User: The target is an HNH endonuclease family protein from Nocardia nova.

Target sequence: MPRAPRKCPAEGCETRITGRAYCPEHTEVWAGSTRGADDAEWRRVRLRVLDRDDGRCWMCRGDGADTVDHLTPKAAGGSDGLDNLAAIHDRAWPHCHRAKTALDRLAMARRWPPDRYRSAIGKLCSDLRKRREIGPR

Starting binder: MAARLAGGPFDAEVWIRALEEIADDEEGLDEFAEEVIERARRADPSPRERRVLSELIYALLFLGFRRNKDELEEALEELQ

Here is the predicted structure of the unmutated complex.
């Protein structure tokens, strides 16, 4: 379902956007990947994923996603390929990427079997949708 | 982990490793949660400090029931 365009919230920006948190020029760099040798290439990939997903967070399904998540983390062998990347909230409410990062660290540290990880991800997604619906305080 | 973490300079690696080392120790987790809450109450945490403390709180909440769950959730809201 298309959403009404709005002005990028960055100070002084007049660029119109729909589902994204910020326009491409004001999308913040995130630190979820290695310091890679090609920051420009990584920025281009991130913008492509945000465009592909229309700024919709893969976890809470709300608009305004402002970064990209590795579905399988790089520390666990996840690739930088587009099929392992999805739009997510980090700095934007409800901060899904912070919760996902914590869950991924626990799953790796405790060597969770795949079924347990999938169940935990499902529960986290449900909790994040509720958090989005309640709104920031 | 005898030394208290909340009284020292913030070092993300130290806090993350401490959690990983005690992940199966319920009493240690409760003590760690108290230290995270106390650190989160410090004035003006840096952006990195806020991010790491938020991740630690989420991890503590994922590990199961915490006797200080309400305080953890309050601290999380203040950090975000």
């Amino acid at each position: 379902m298309p959403r009404a365009p709005r002005k990028c919230p960055a100070e002084g920006c007049e660029t119109r956007i729909t589902g994204r948190a910020y326009c491409p020029e004001h999308t913040e760099v995130w630190a979820g990947s290695t310091r890679g040798a090609d920051d420009a290439e990584w920025r281009r990939v991130r913008l492509r994923v945000l465009d592909r997903d229309d700024g919709r967070c893969w976890m809470c399904r709300g608009d305004g996603a402002d970064t990209v998540d590795h579905l399988t983390p790089k520390a666990a062998g996840g690739s930088d390929g587009l099929d392992n990347l999805a739009a997510i909230h980090d700095r934007a409410w409800p901060h899904c990427h912070r919760a996902k990062t914590a869950l991924d660290r626990l799953a790796m540290a405790r060597r969770w079997p795949p079924d347990r990880y999938r169940s935990a991800i499902g529960k986290l997604c449900s909790d994040l949708r509720k958090r989005r619906e309640i709104g920031p305080r | 982990m005898a030394a208290r973490l909340a009284g020292g300079p913030f070092d993300a690696e130290v806090w993350i490793r401490a959690l990983e080392e005690i992940a199966d120790d319920e009493e240690g987790l409760d003590e760690f949660a108290e230290e995270v809450i106390e650190r989160a109450r410090r004035a003006d945490p840096s952006p990195r400090e806020r991010r790491v403390l938020s991740e630690l709180i989420y991890a503590l909440l994922f590990l199961g029931f915490r006797r200080n769950k309400d305080e953890l959730e309050e601290a999380l809201e203040e950090l975000q």

Every structure and outcome discussed here is computed, not measured.

What does the binder mutation F62V do?

Reply: F62, on binder helix 3, rests against target A102, L103, L106 and L124. The predicted effect is negative. The variant has no reliable placement on the target, perhaps because valine is too short to cover this hydrophobic patch.

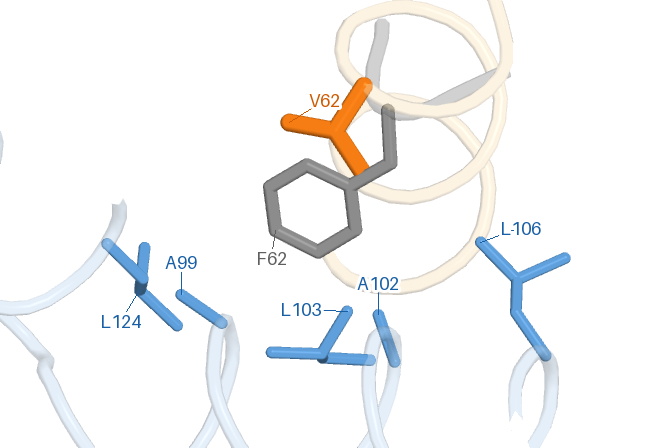
F62V is overlaid on the earlier pose, with the old side chain gray, the new one orange, and target residues including L103, L106 and L124 blue. Dashes in these pictures mark polar contacts in a single prediction; the text counts only contacts that most of the models share.

User: What about A59E+Q80Y?

Reply: A59 in helix 3 grazes target A102 and L106, while the terminal Q80 touches target H95 and hydrogen-bonds to R131. The pair is neutral in the predictions, so the starting design remains the incumbent. The pose changes: Y80 meets target A120, K123 and L124 and hydrogen-bonds to D127, while E59 finds no lasting partner. Gains and losses may cancel.

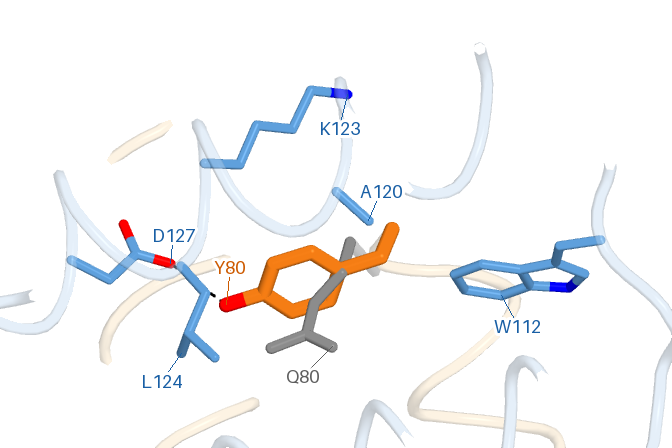
Q80Y is shown near target A120, K123, L124 and D127, with the old binder overlaid on the new pose.

User: And E20R?

Reply: E20 in helix 1 only brushes target A109. Reversing its charge has a negative predicted effect. No dependable pose emerges, and that faint contact explains little, though the target's nearby R105 might repel an arginine.

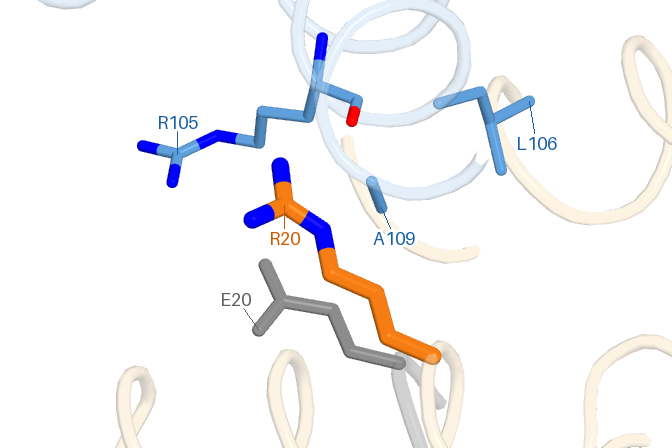
E20R is overlaid on the earlier pose beside target R105, L106 and A109.

User: How does L63Q fare?

Reply: L63 in helix 3 lies against target L106. The prediction is negative, with no trustworthy pose. Polar glutamine is probably a poorer neighbour for that leucine.

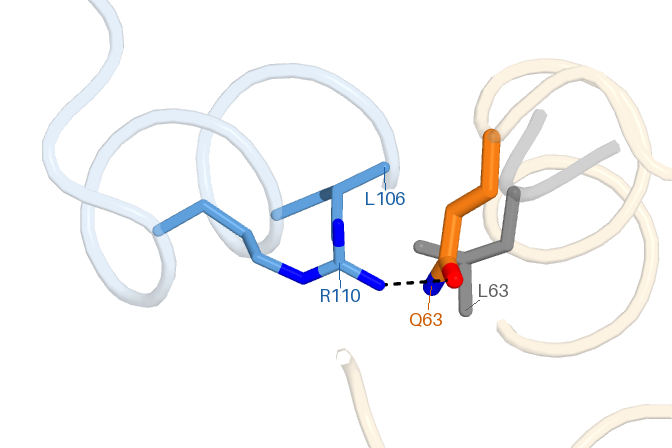
L63Q appears with target L106 and R110.

User: What happens with I16Q+E77R?

Reply: I16 in helix 1 skims target R105, and E77 in helix 4 forms a salt bridge with target R137. The predicted effect is strongly positive, and this variant becomes the incumbent.

Q16 lies along target R105 and hydrogen-bonds to it, while R77 leans on target R137 and hydrogen-bonds to its backbone. Binder E20 gains a salt bridge to target R105 and packing against A109, and binder Y58 bonds to the target's P94 backbone. Binder F62 loses target A102 and L106, and Q80 its bond to target R131. Better polar pairing around R105 may help, but neither mutation can be credited alone.

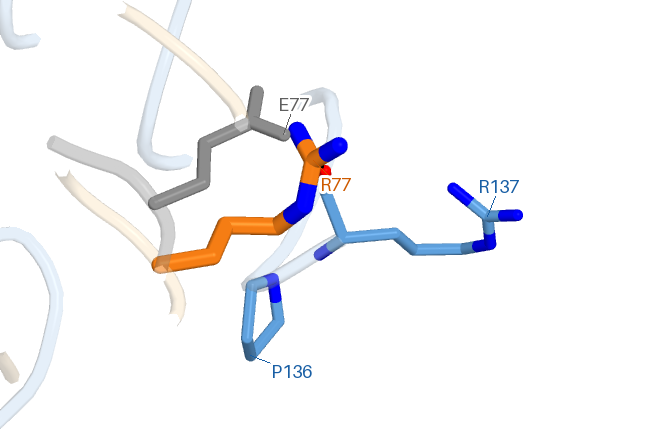
E77R is drawn beside target P136 and R137.

User: What does Q16H+F62Y do to that incumbent?

Reply: Q16 hydrogen-bonds to target R105, and F62 now nestles among target L103, A120, K123 and L124. Together the mutations have a strongly negative predicted effect. H16 keeps the R105 contacts, but Y62 merely grazes K123, and binder Y58 loses target R98. Tyrosine's hydroxyl may suit this largely nonpolar site poorly, although its role is not isolated.

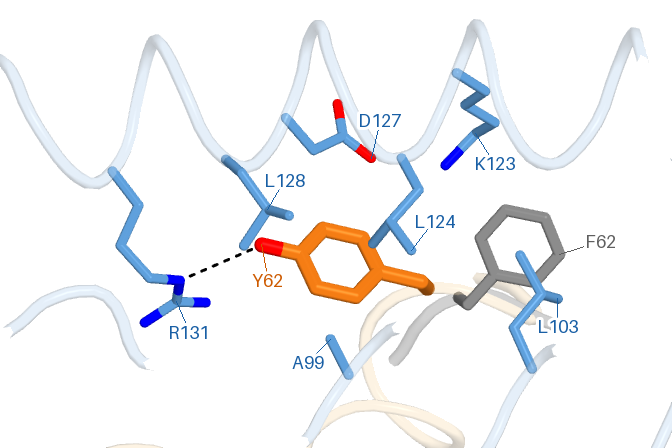
F62Y is shown among target L103, K123, L124 and D127.

User: How about Y58L?

Reply: Y58 in helix 3 contacts target R98, A99 and R131 and hydrogen-bonds to the P94 backbone. Here the prediction is strongly positive, so Y58L joins the incumbent. L58 retains only R98 and A99, but binder E20 and A23 now reach target L106, and binder E21 makes a backbone hydrogen bond with target R110. The smaller side chain plausibly lets the binder settle closer elsewhere.

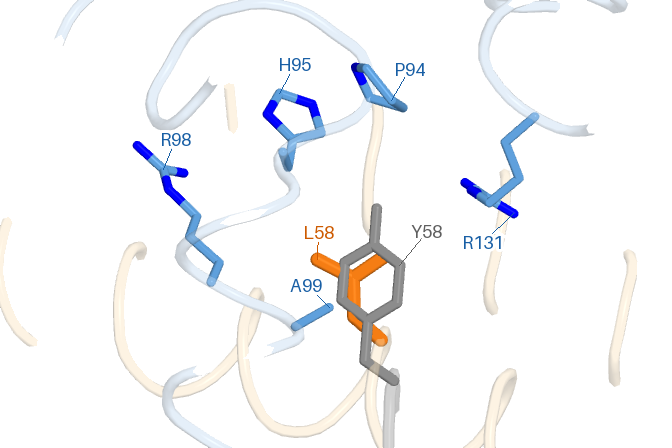
Y58L appears with target P94, R98, A99 and R131.

User: And E55T?

Reply: E55 in helix 3 lies against target R98 and T101. The predicted effect is large and negative. T55 touches target R98 and A102, and binder R51 gains contact with R98, but binder L58 and Q80 lose theirs. A short, branched, uncharged residue probably complements this basic surface less well.

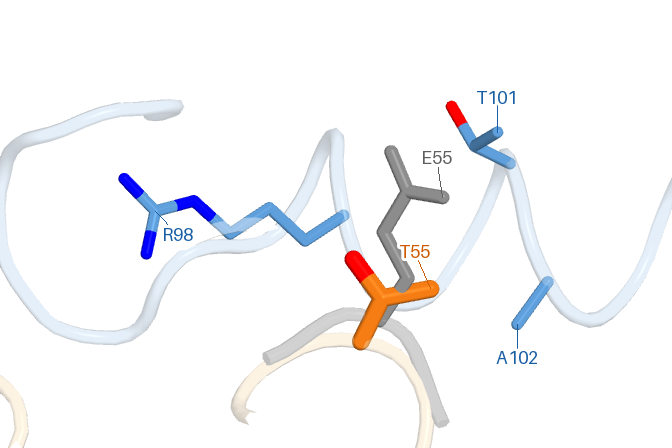
E55T is drawn with target R98, T101 and A102.

User: What comes of L61E+F62M?

Reply: L61 in helix 3 scarcely reaches target R131, while F62 occupies its patch around target L103 and L124. The pair comes out strongly negative in the predictions, without a reliable pose. Losing the ring or adding a charge beside it could be responsible.

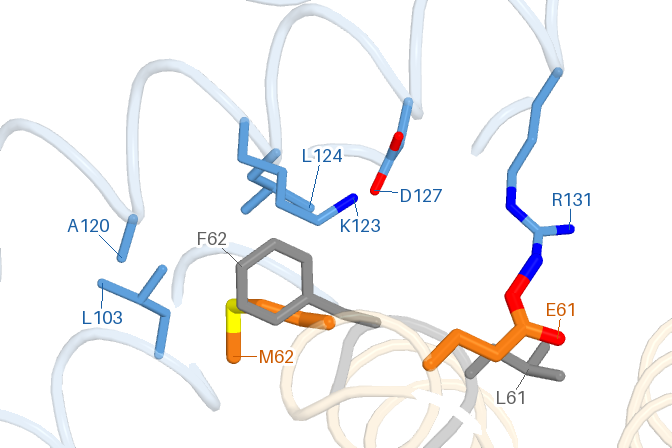
L61E+F62M is shown near target L103, L124, D127 and R131.

User: What does R77Y change?

Reply: R77 touches target R137 and bonds to its backbone. The predicted effect is neutral, and the incumbent keeps R77. Y77 has no persistent target contact, which suggests that the R137 interaction is dispensable here.

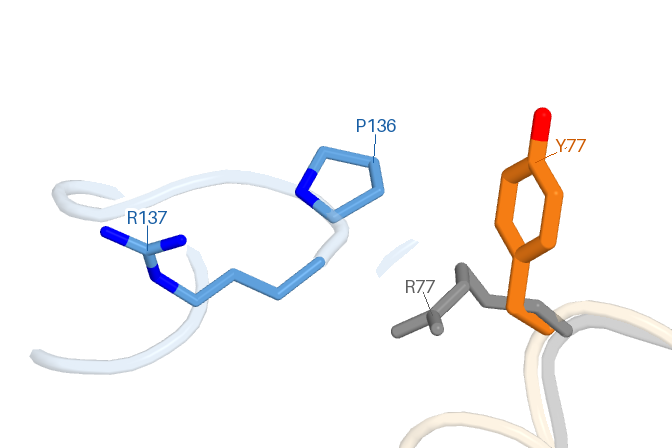
R77Y appears beside target P136 and R137.

User: And D24E+F62Y?

Reply: D24, in a binder loop, forms salt bridges with target R110 and R116, and F62 sits against target L103, A120, K123 and L124. The modelled effect is strongly negative. No convincing pose results. Both variants containing F62Y fare badly, casting suspicion on tyrosine, but D24E may contribute.

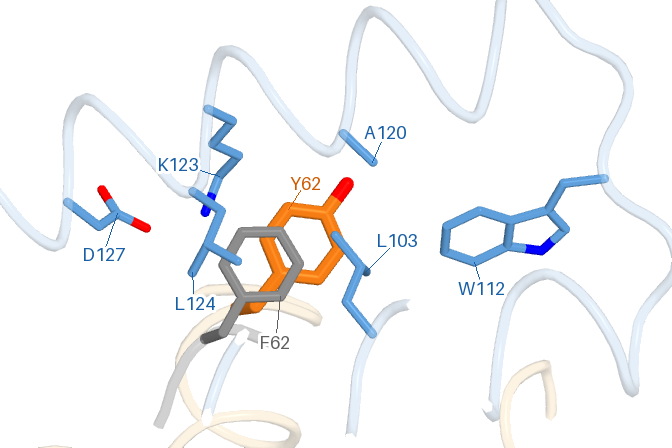
F62Y is drawn among target L103, W112, A120, K123 and L124.

User: How does F62V behave in the present incumbent?

Reply: Compared with the start, F62 has traded target A102 and L106 for A120 and K123. Valine has a strongly negative predicted effect. Again the binder cannot be placed with confidence, consistent with a need for phenylalanine's reach in either setting.

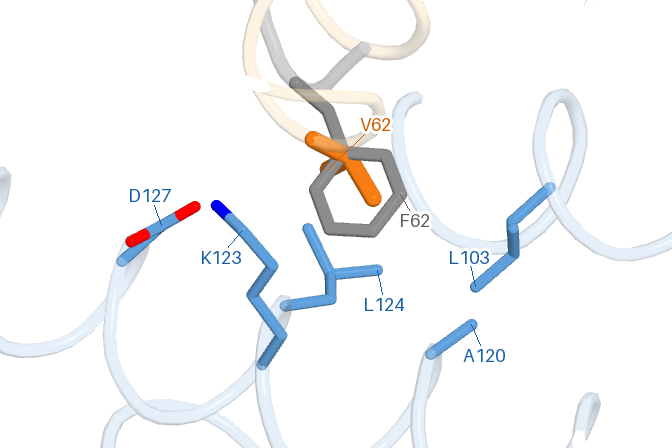
F62V is shown with target L103, A120, K123 and L124.

User: What about E73S?

Reply: E73 in helix 4 forms a salt bridge with target R131. The predicted effect is negative by a wide margin. S73 makes no stable target contact, and a new backbone hydrogen bond between binder F62 and target K123 apparently cannot replace the charge pair.

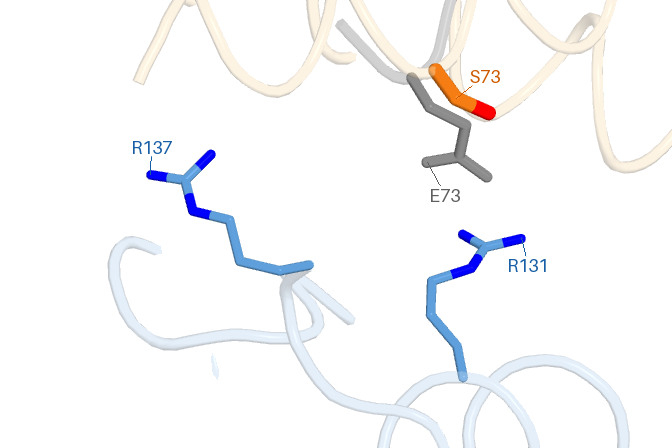
E73S appears near target R131 and R137.

User: And E73T?

Reply: This replaces the same partner of target R131, and the prediction is again strongly negative. T73 also lacks a lasting contact. Binder E13 gains a salt bridge to target R105, among other shifts, while binder E20 loses target L106 and E21 loses target R110. The missing R131 bridge, common to both variants, is the likeliest cause.

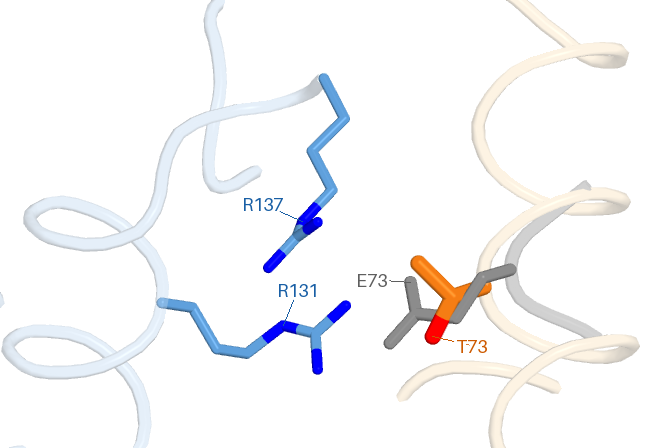
E73T is drawn near target R131 and R137.

User: What does F62M do alone?

Reply: F62 spans target L103, A120, K123 and L124. Methionine's predicted effect is strongly negative. M62 holds only the two leucines, and binder E20, E21 and A23 lose the contacts that arrived with Y58L. Hydrophobicity alone seems insufficient, and the broad, rigid ring may help position the whole binder.

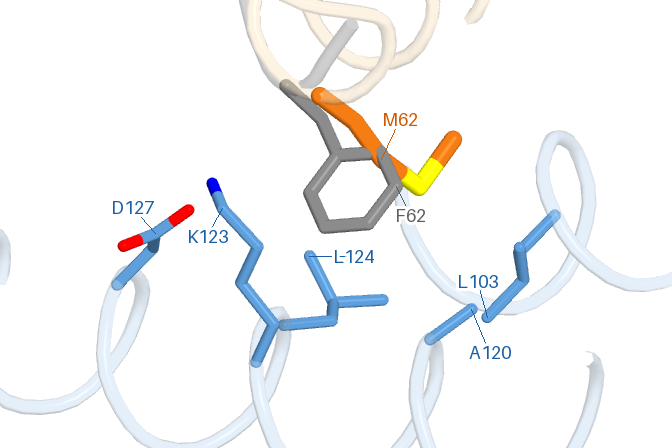
F62M is shown among target L103, A120, K123 and L124.

User: How does A59L fare?

Reply: A59 in helix 3 makes only glancing contact with target A102. The predicted effect is positive, making this variant the incumbent. L59 reaches target A102, L103 and L106, probably filling nonpolar space that alanine leaves empty. At target R105, binder E13 gains a salt bridge and E20 gains packing, while Q16 loses its hydrogen bond. Binder L63 also gives up target L106.

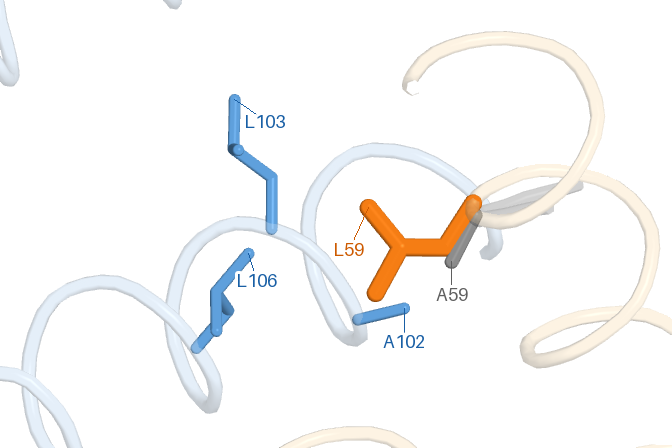
A59L appears with target A102, L103 and L106.

User: Which design is best overall?

Reply: It carries I16Q+Y58L+A59L+E77R, with a confidently modelled interface and a strongly positive predicted effect relative to the start.

Its sequence: MAARLAGGPFDAEVWQRALEEIADDEEGLDEFAEEVIERARRADPSPRERRVLSELILLLLFLGFRRNKDELEEALRELQ

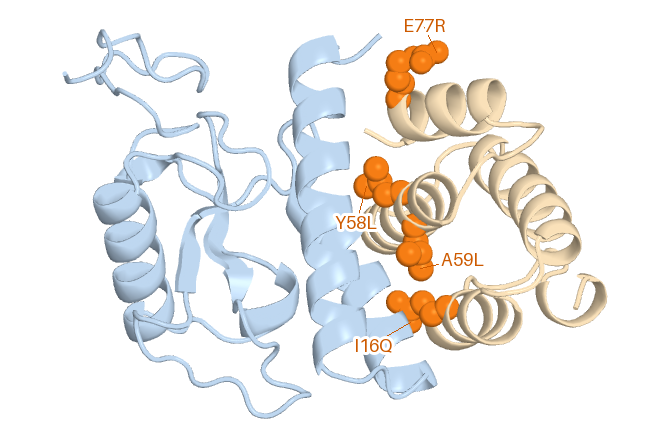
The whole final complex shows the target in pale blue, the binder in pale orange and the mutated side chains as orange spheres.

User: What does this target want from a binder?

Reply: The predictions favor a hydrophobic face on binder helix 3: leucine at 58 against target R98 and A99, leucine at 59 against target A102, L103 and L106, and phenylalanine at 62 against target L103, A120, K123 and L124. Fit seems to matter more than bulk, since 58 benefits from shrinking and 59 from growing.

Around that face, they favor acidic side chains facing the target's arginines. The best support is for binder E73 at target R131 and binder E55 at target R98, followed by binder E20 at target R105. Binder E13, D24 and R51 also form modelled salt bridges, with target R105, R110 and D90 respectively, but no variant isolates them. Binder Q16 and R77 are favored as a pair, though 77 tolerates tyrosine.

On the binder, the predictions argue against valine, methionine and probably tyrosine at 62, short uncharged replacements for E55 or E73, and, at least in the starting design, arginine at 20 or glutamine at 63.